Biochemist: Our starting design is a nanobody against an archaeal DUF424 domain-containing protein.

The target is: MPIRMKVYHRGKETLVAAADADLIGKTFREGKLKIEVGKFYEGDVVTEEAFLDHLKLATIGNFVGKETIDAAKRGGYASDDGVLWIGGVPHAQYVLMIG

The nanobody is: QVQLVESGGGLVQPGGSLRLSCAASGFTFLRYFMNWVRQPPGKGLEWVSGINNLGVITTYADSVEGRFTIIRDNDKKMVYLQMTSLKTEDTAVYYCAKDRVPGFFVPPSDRPYDSEGQGTQVTVSS

The predicted pose of the binder on its target:
């Protein structure tokens, strides 16, 4: 499953948004929660190595989908207790805690 | 200092619409989930809606689902609540609220918020 990734620069923040390619364009619902996997995630196809290399420079990461989150976990940017499931789709966030 | 400044409230008839705005400053807005909460007359705080830091995950109380839309603009550091089909039971002071913890989305129906503004009054009355 390809990972698609976009990088956003906002002031001092570098945000990496990444999702499993087959989730892009879809909306998922569970209970009170809705996630829209829209154009925000619609970026370049990347290898896991390239994805993790970008995360070394990120201050915020936002990950959707099993393959993307498993890759982020292997790099140390996500963990099981940080995963939110919405309609069978996992979401996780990384935030670099700098003082 | 964290500052949240709400505006856009007013008097409106049942079935009407309003758009509330919240201007945020004094913190790294992009890192935090944001919420609208309200306090009806004589009652405690009631959670209305939440939005994650990217604006891609939204959540609503059952009482407003389908009628209210939460939106954020991370470039302008603004949160909005578009309200339609307003009912008399929507009468309340509405507050914009910042979650305490960056990086984790938790619907905070019974959790204390870190900061709230002065609020904006919405009155739905004929």
């Amino acid at each position: 499953m390809p990972i698609r990734m976009k990088v956003y620069h906002r002031g001092k923040e570098t945000l990496v948004a990444a999702a499993d390619a087959d989730l892009i364009g879809k909306t998922f619902r569970e209970g009170k929660l809705k996630i829209e996997v829209g154009k925000f995630y619609e970026g370049d196809v990347v290898t896991e190595e390239a994805f993790l290399d970008h995360l070394k420079l990120a201050t915020i990461g936002n990950f959707v989908g099993k393959e993307t989150i498993d890759a982020a976990k292997r790099g140390g940017y996500a963990s099981d207790d940080g995963v939110l499931w919405i309609g069978g789709v996992p979401h996780a966030q990384y935030v670099l805690m700098i003082g | 200092q964290v500052q949240l400044v709400e505006s856009g409230g007013g008097l409106v008839q049942p079935g009407g619409s309003l758009r509330l705005s919240c201007a945020a400053s004094g913190f790294t807005f992009l890192r935090y989930f944001m919420n609208w909460v309200r306090q009806p007359p004589g009652k405690g705080l009631e959670w209305v809606s939440g939005i994650n830091n990217l604006g891609v995950i939204t959540t609503y109380a059952d009482s407003v689902e389908g009628r209210f839309t939460i939106i954020r603009d991370n470039d302008k550091k603004m949160v909005y609540l578009q309200m339609t089909s307003l009912k008399t039971e929507d009468t309340a002071v509405y507050y914009c609220a910042k979650d305490r913890v960056p990086g984790f989305f938790v619907p905070p129906s019974d959790r204390p918020y870190d900061s709230e503004g002065q609020g904006t009054q919405v009155t739905v009355s004929s």

How does it sit?

Structural biologist: The structures are predicted and the binding changes computed from them, so neither is measured. Numbering is sequential along each chain, with no antibody scheme. The nanobody's Val56 and Thr58 pair backbones with a target strand at Glu36 and Lys34. Its Leu54, Ile57 and Phe105 cover largely hydrophobic surface, while its Arg31 and Asp75 form salt bridges with target Glu13 and Arg10.

Biochemist: On the nanobody, Arg31 also contacts target Ile60, Val95 and the Leu96 backbone. Ile57 rests on target Ile35, Ile86 and His91, and Pro102 has no stable partner. Does p.Arg31Lys + p.Ile57Phe + p.Pro102Phe raise, lower or preserve binding?

Structural biologist: It lowers predicted binding sharply. The nanobody cannot be placed reliably, so contacts offer no explanation. The starting design remains our baseline for comparison.

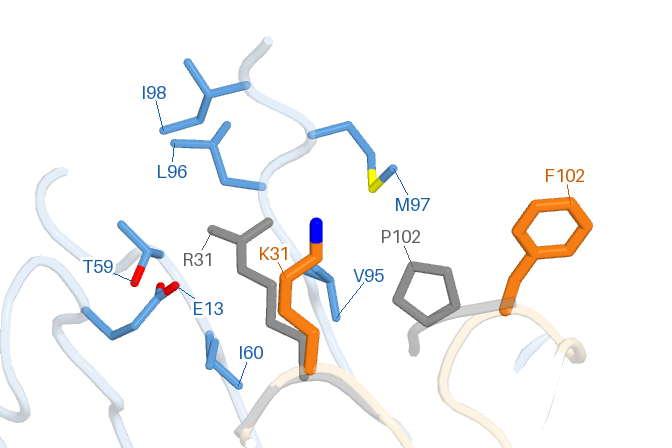
p.Arg31Lys + p.Pro102Phe overlaid on the earlier pose near target Glu13, Ile60 and Val95, with old side chains gray, new ones orange and target residues blue. Throughout, dashed lines are the polar contacts of just the one model drawn; the text counts only contacts that most of the models share.

Biochemist: Asn52 grazes target His91, Leu54 meets target Leu15, Phe40 and Asn62, and Val56 leans on target Tyr41. What does p.Asn52Asp + p.Leu54Ile + p.Val56Thr do to complex formation?

Structural biologist: It is predicted to be favoured, and this becomes the baseline. Thr56 keeps the backbone pairing, reaches target Ile35 and hydrogen-bonds to target Tyr41, while Ile54 leaves target Leu15. Adding a hydroxyl within valine's branched shape plausibly helps, though no mutation is isolated.

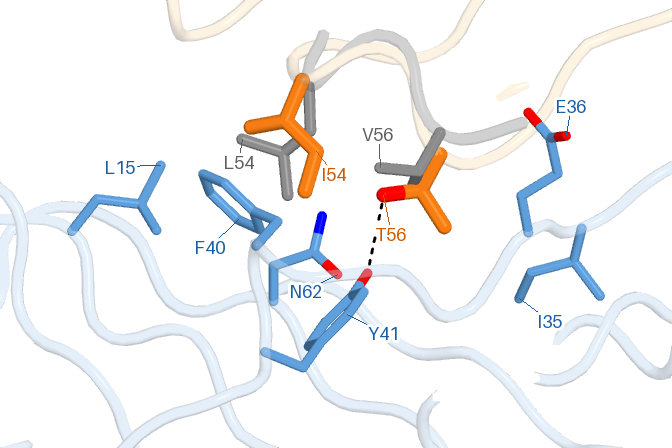
p.Val56Thr + p.Leu54Ile beside target Ile35, Phe40 and Tyr41.

Biochemist: Phe33 brushes target Gln93, while Arg100 and Tyr113 lack steady partners. Does p.Phe33Asn + p.Arg100Lys + p.Tyr113Phe do anything to binding?

Structural biologist: Yes, it greatly strengthens predicted binding, and all three join the baseline. Asn33 hydrogen-bonds to target Gln93 and Asp52 to target Asn62, and Pro102 settles on target Val95. Lys100 and Phe113 remain unengaged. A small amide may suit this polar patch better than a ring.

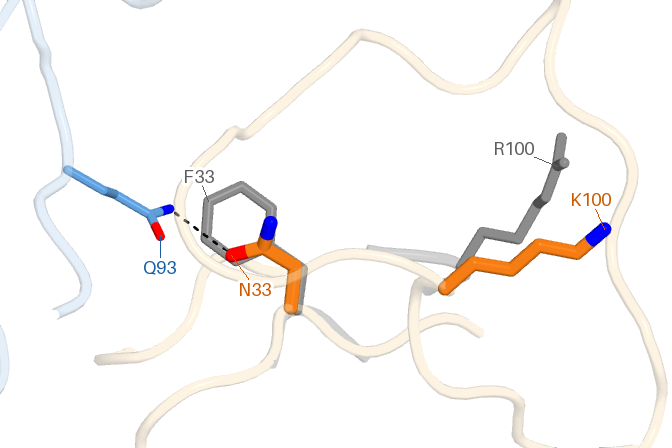
p.Phe33Asn + p.Arg100Lys with target Gln93.

Biochemist: Leu30 lies against target Arg10, Leu15 and Ile60, Asn33 bonds to target Gln93, and Pro107 covers target Leu33 and Leu84. Does p.Leu30Gly + p.Asn33Glu + p.Pro107Val weaken or strengthen binding?

Structural biologist: It weakens modelled binding severely. All three positions disengage, so lost packing and hydrogen bonding probably both matter.

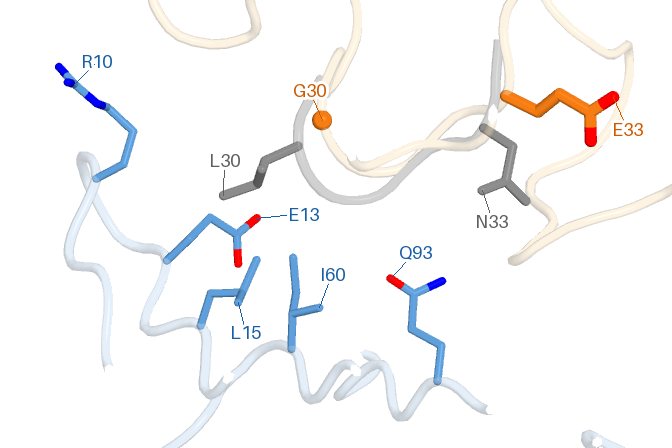
p.Leu30Gly + p.Asn33Glu near target Leu15, Ile60 and Gln93.

Biochemist: Ile54 touches target Phe40, Tyr41 and Asn62, Thr56 bonds to target Glu36 and Tyr41, and Gly103 skims target Gln93 and Val95. Say we introduce p.Ile54Leu + p.Thr56Phe + p.Gly103Ser. Gain, loss or no real change?

Structural biologist: A large predicted loss. Phe56 meets target Phe40 and Tyr41 but forfeits the backbone pairing and hydroxyl bond. The ring may be too bulky for this strand edge.

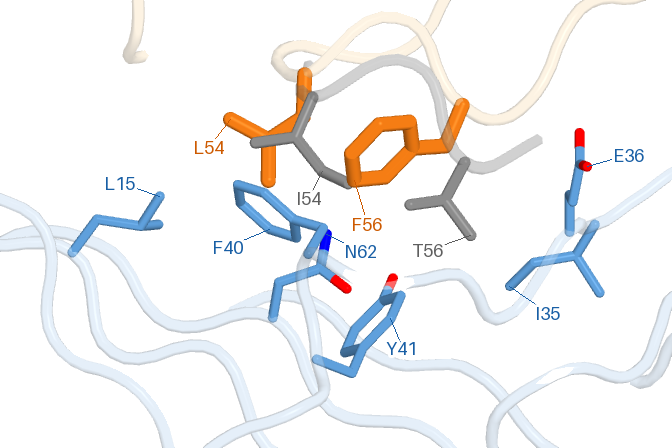
p.Thr56Phe + p.Ile54Leu beside target Glu36, Phe40 and Tyr41.

Biochemist: Arg31 pairs with target Glu13, Asp52 bonds to target Asn62, and Phe104 rests on target Gly82. Does p.Arg31Lys + p.Asp52Asn + p.Phe104Tyr raise, lower or preserve binding?

Structural biologist: It lowers computed binding. Lys31 retains arginine's contacts, but Asn52 loses its bond, Tyr104 disengages, and Asn33 releases target Gln93. The polar network may prefer a charged acceptor at nanobody position 52.

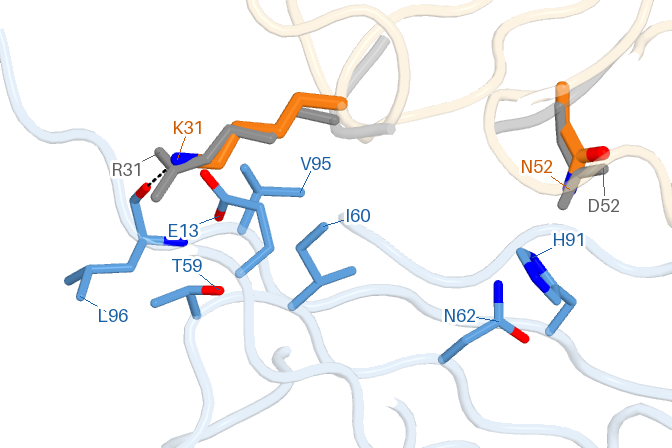
p.Arg31Lys + p.Asp52Asn near target Glu13, Asn62 and His91.

Biochemist: Val101 and Pro112 have no stable partners, and Gly103 only skims the target. How does p.Val101Pro + p.Gly103Leu + p.Pro112Glu affect complex formation?

Structural biologist: It is predicted to be disfavoured. Pro101 takes over target Val95 from Pro102, while Leu103 and Glu112 find no lasting contact. Adding proline and removing glycine may reshape the loop.

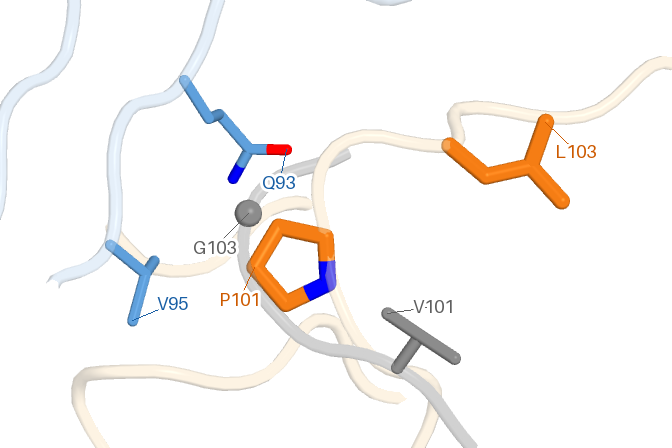
p.Gly103Leu + p.Val101Pro near target Gln93 and Val95, with the old binder overlaid on the new pose.

Biochemist: Leu30 and Pro107 cover patches around target Leu15 and Leu84, and Asn33 holds target Gln93. Does p.Leu30Tyr + p.Asn33Thr + p.Pro107Tyr change binding at all?

Structural biologist: Yes, predicted binding is much weaker. Tyr30 shifts to target Glu13, Tyr107 keeps only target Leu33, and Thr33 loses the bond. The rings seem to fit these patches poorly.

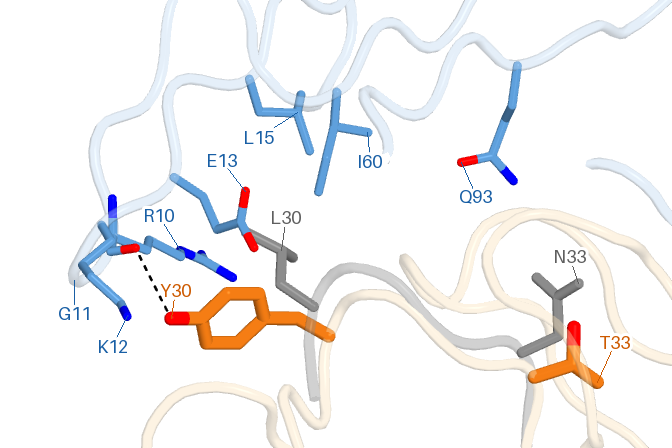
p.Leu30Tyr + p.Asn33Thr near target Glu13, Leu15 and Gln93.

Biochemist: Asn33 and Asp52 bond to target Gln93 and Asn62, and Gly103 brushes target Val95. Does p.Asn33Arg + p.Asp52Leu + p.Gly103His weaken or strengthen binding?

Structural biologist: It weakens it greatly in the prediction. His103 lies against target Val95, but both bonds vanish. Leucine's side chain cannot hydrogen-bond, and arginine is probably too long.

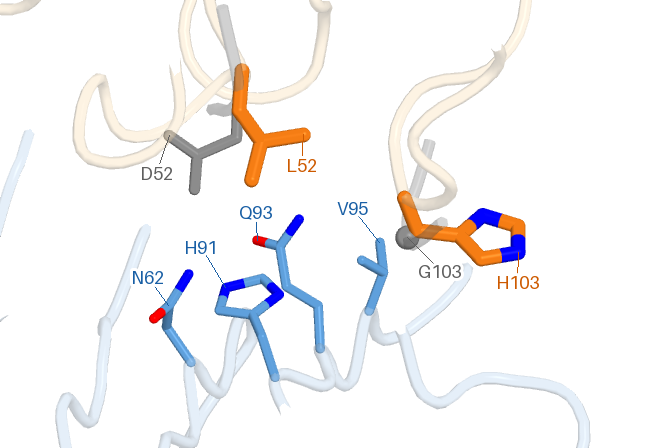
p.Asp52Leu + p.Gly103His beside target Asn62, Gln93 and Val95.

Biochemist: Asn33 holds target Gln93, Ile57 sits among target Ile35, Ile86 and His91, and Thr58 pairs with target Lys34. With p.Asn33His + p.Ile57Ser + p.Thr58Asn, gain, loss or no real change?

Structural biologist: A large computed loss. Serine could leave the hydrophobic patch uncovered, but without a dependable pose that is conjecture.

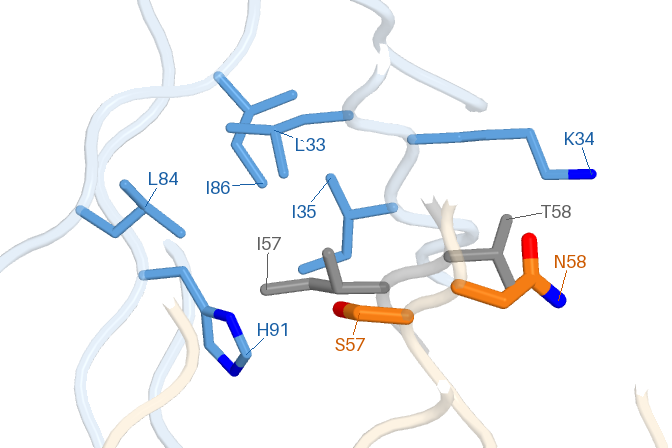
p.Ile57Ser + p.Thr58Asn with target Lys34, Ile35 and Ile86.

Biochemist: Asn53 bonds to target Asn62, Ile54 meets target Phe40 and Tyr41, and nanobody Thr59 bonds to the target's Lys32 backbone. Does p.Asn53Thr + p.Ile54Gln + p.Thr59Gln raise, lower or preserve binding?

Structural biologist: It lowers expected binding steeply. Thr53 switches to target Gln93, Gln54 trades target Tyr41 and Asn62 for Leu15, and Gln59 stays in contact without its bond. Asn33 and Asp52 lose their bonds too, suggesting an interdependent network.

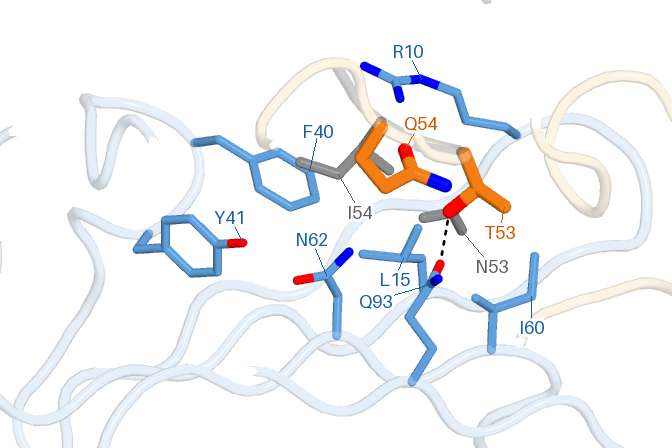
p.Ile54Gln + p.Asn53Thr near target Phe40, Asn62 and Gln93.

Biochemist: Arg31 engages target Glu13 and Leu96, Ile54 touches target Tyr41, and Gly103 grazes target Gln93. What does p.Arg31Tyr + p.Ile54Met + p.Gly103Asp mean for complex formation?

Structural biologist: It is predicted to be disfavoured. Tyr31 hydrogen-bonds to target Glu13 but gives up the salt bridge and backbone bond, a likely cost. Met54 swaps target Tyr41 for Leu15, and Asp103 stays peripheral.

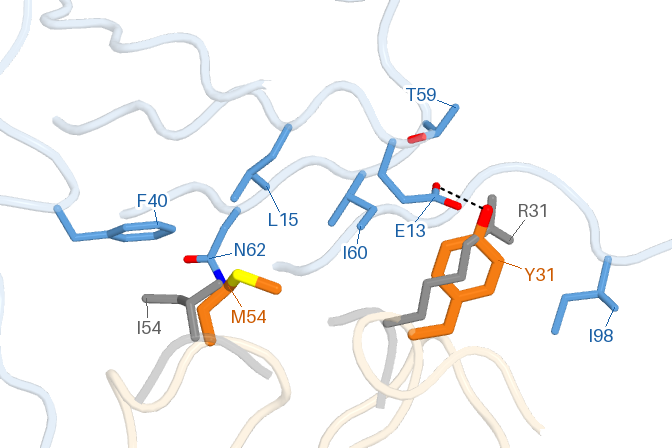
p.Arg31Tyr + p.Ile54Met beside target Glu13, Leu15 and Phe40.

Biochemist: Leu30 and Arg31 share target Ile60, and Ile54 rests on target Phe40. Does p.Leu30Lys + p.Arg31Gln + p.Ile54Leu do anything to binding?

Structural biologist: Yes, modelled binding weakens drastically, and no trustworthy placement emerges. Lysine near target Arg10 may be repelled, and glutamine cannot form a salt bridge, but the cause is uncertain.

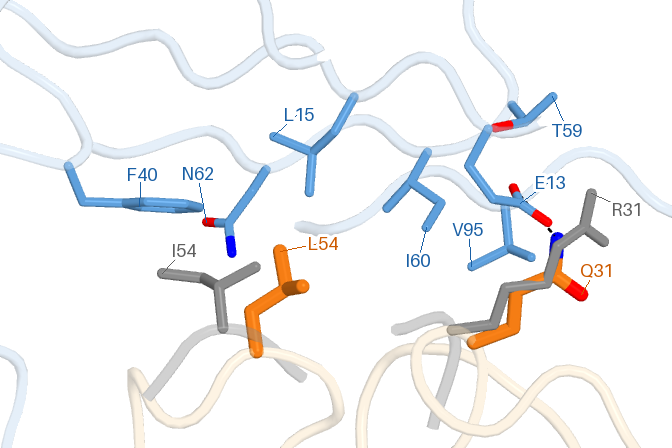
p.Arg31Gln + p.Ile54Leu with target Glu13, Phe40 and Ile60.

Biochemist: Ile54 and Thr56 share target Tyr41, Thr56 also touches target Ile35, and Phe113 is unengaged. Does p.Ile54Leu + p.Thr56Ser + p.Phe113Tyr weaken or strengthen binding?

Structural biologist: Neither; predicted binding is about steady, and the baseline stays. Ser56 loses target Ile35 but keeps its hydrogen bonds, Leu54 adds target Leu15, and Tyr113 remains free. A small hydroxyl side chain apparently suffices at nanobody position 56.

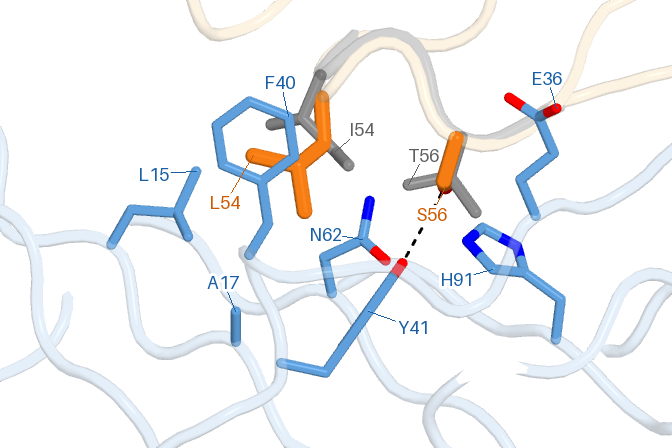
p.Thr56Ser + p.Ile54Leu near target Leu15, Glu36 and Tyr41.

Biochemist: Asp52 bonds to target Asn62, Phe104 touches target Gly82, and Phe105 covers target Leu33 and Leu84. Say we make p.Asp52Leu + p.Phe104Thr + p.Phe105Met. Gain, loss or no real change?

Structural biologist: A heavy predicted loss. Met105 keeps target Leu84 and reaches target His91, Ala92 and Gln93, but Leu52 loses the bond and Thr104 disengages. The new packing apparently cannot compensate.

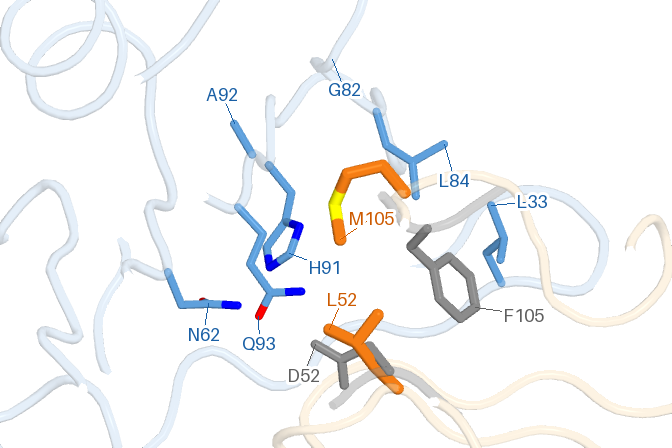
p.Phe105Met + p.Asp52Leu beside target Asn62, Leu84 and His91.

Biochemist: Arg31 bridges to target Glu13, Ile57 contacts target Ile35, Ile86 and His91, and Pro102 rests on target Val95. Does p.Arg31Ala + p.Ile57Phe + p.Pro102Phe raise, lower or preserve binding?

Structural biologist: It lowers computed binding greatly. Ala31 retains only packing against target Glu13, Phe57 shifts toward target Leu33 and Leu84, and Phe102 hardly reaches target Val95. Lost charge pairing and oversized rings could both contribute.

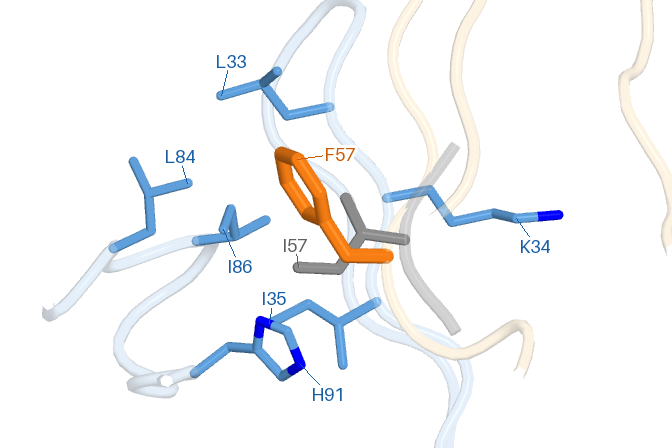
p.Ile57Phe among target Leu33, Ile35, Leu84 and Ile86.

Biochemist: Thr28 leans on target Glu13, Ile54 meets target Tyr41, and Gly103 skims target Val95. How does p.Thr28Asn + p.Ile54Leu + p.Gly103Ser affect complex formation?

Structural biologist: It is predicted to be disfavoured, although Asn28 hydrogen-bonds to target Glu13. Ser103 disengages and Pro102 leaves target Val95. Since another design tolerates Leu54, an altered loop is one plausible cause.

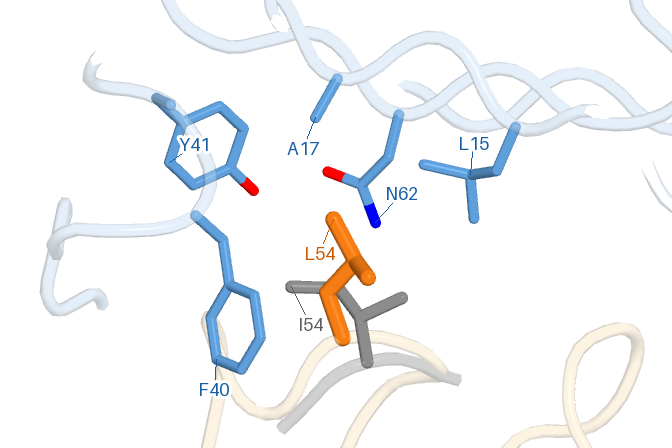
p.Ile54Leu beside target Leu15, Phe40 and Tyr41.

Biochemist: Thr28, Asp52 and Phe104 contact target Glu13, Asn62 and Gly82, respectively. Does p.Thr28Ser + p.Asp52Asn + p.Phe104Pro change binding at all?

Structural biologist: Yes, it weakens predicted binding. Ser28 bonds to target Glu13, but Pro104 makes only glancing contact, and nanobody positions 33, 52 and 53 lose their baseline bonds. That again suggests a preference for Asp52, though Phe104 changes alongside it.

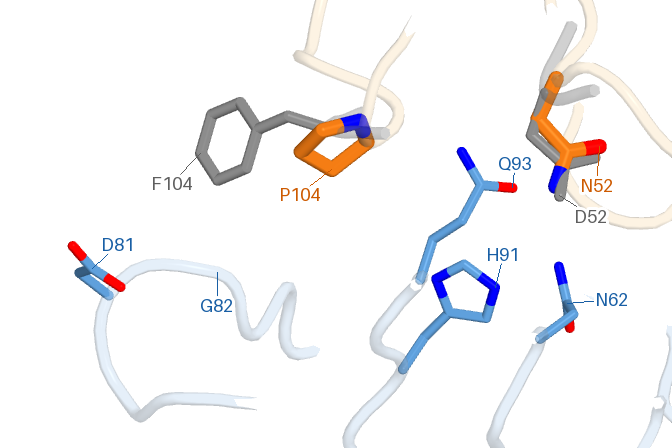
p.Phe104Pro + p.Asp52Asn near target Asn62, Gly82 and Gln93.

Biochemist: Which design is best overall?

Structural biologist: The one carrying p.Phe33Asn + p.Asn52Asp + p.Leu54Ile + p.Val56Thr + p.Arg100Lys + p.Tyr113Phe. It is predicted to bind far better than the start, with a confidently modelled interface.

Its sequence is: QVQLVESGGGLVQPGGSLRLSCAASGFTFLRYNMNWVRQPPGKGLEWVSGIDNIGTITTYADSVEGRFTIIRDNDKKMVYLQMTSLKTEDTAVYYCAKDKVPGFFVPPSDRPFDSEGQGTQVTVSS

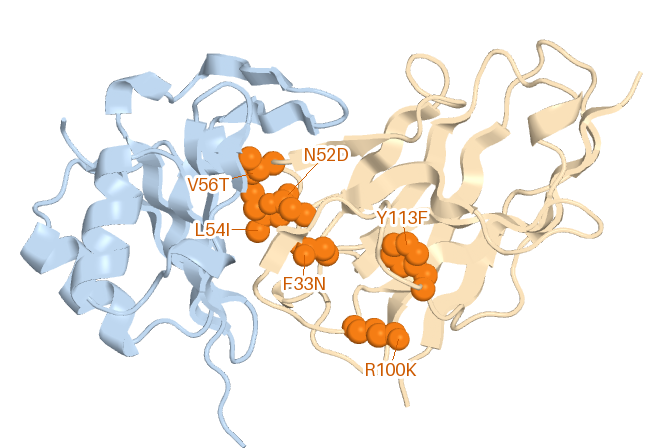
The whole final complex, with the target pale blue, the binder pale orange and side chains that differ from the start as orange spheres.

Biochemist: So what does this target want from a binder?

Structural biologist: The predictions favour short polar side chains at the polar patch: Asn33 facing target Gln93, and Asp52 and Asn53 facing target Asn62. They favour backbone pairing through nanobody positions 56 and 58, with threonine or serine at 56 bonding to target Tyr41.

Around these, they favour aliphatic packing from the nanobody's Leu30, Ile57 and isoleucine or leucine at 54. Pro102 covers target Val95, Phe104 meets target Gly82, and Phe105 and Pro107 cover target Leu33 and Leu84. Arg31 and Asp75 complement the charges of target Glu13 and Arg10.

Designs that put aromatic rings at nanobody positions 30, 56 or 57, remove the charge at 31, or replace Asn33, Asp52 or Gly103 all fare worse in prediction. Because the mutations come in groups, each single-position preference remains an inference.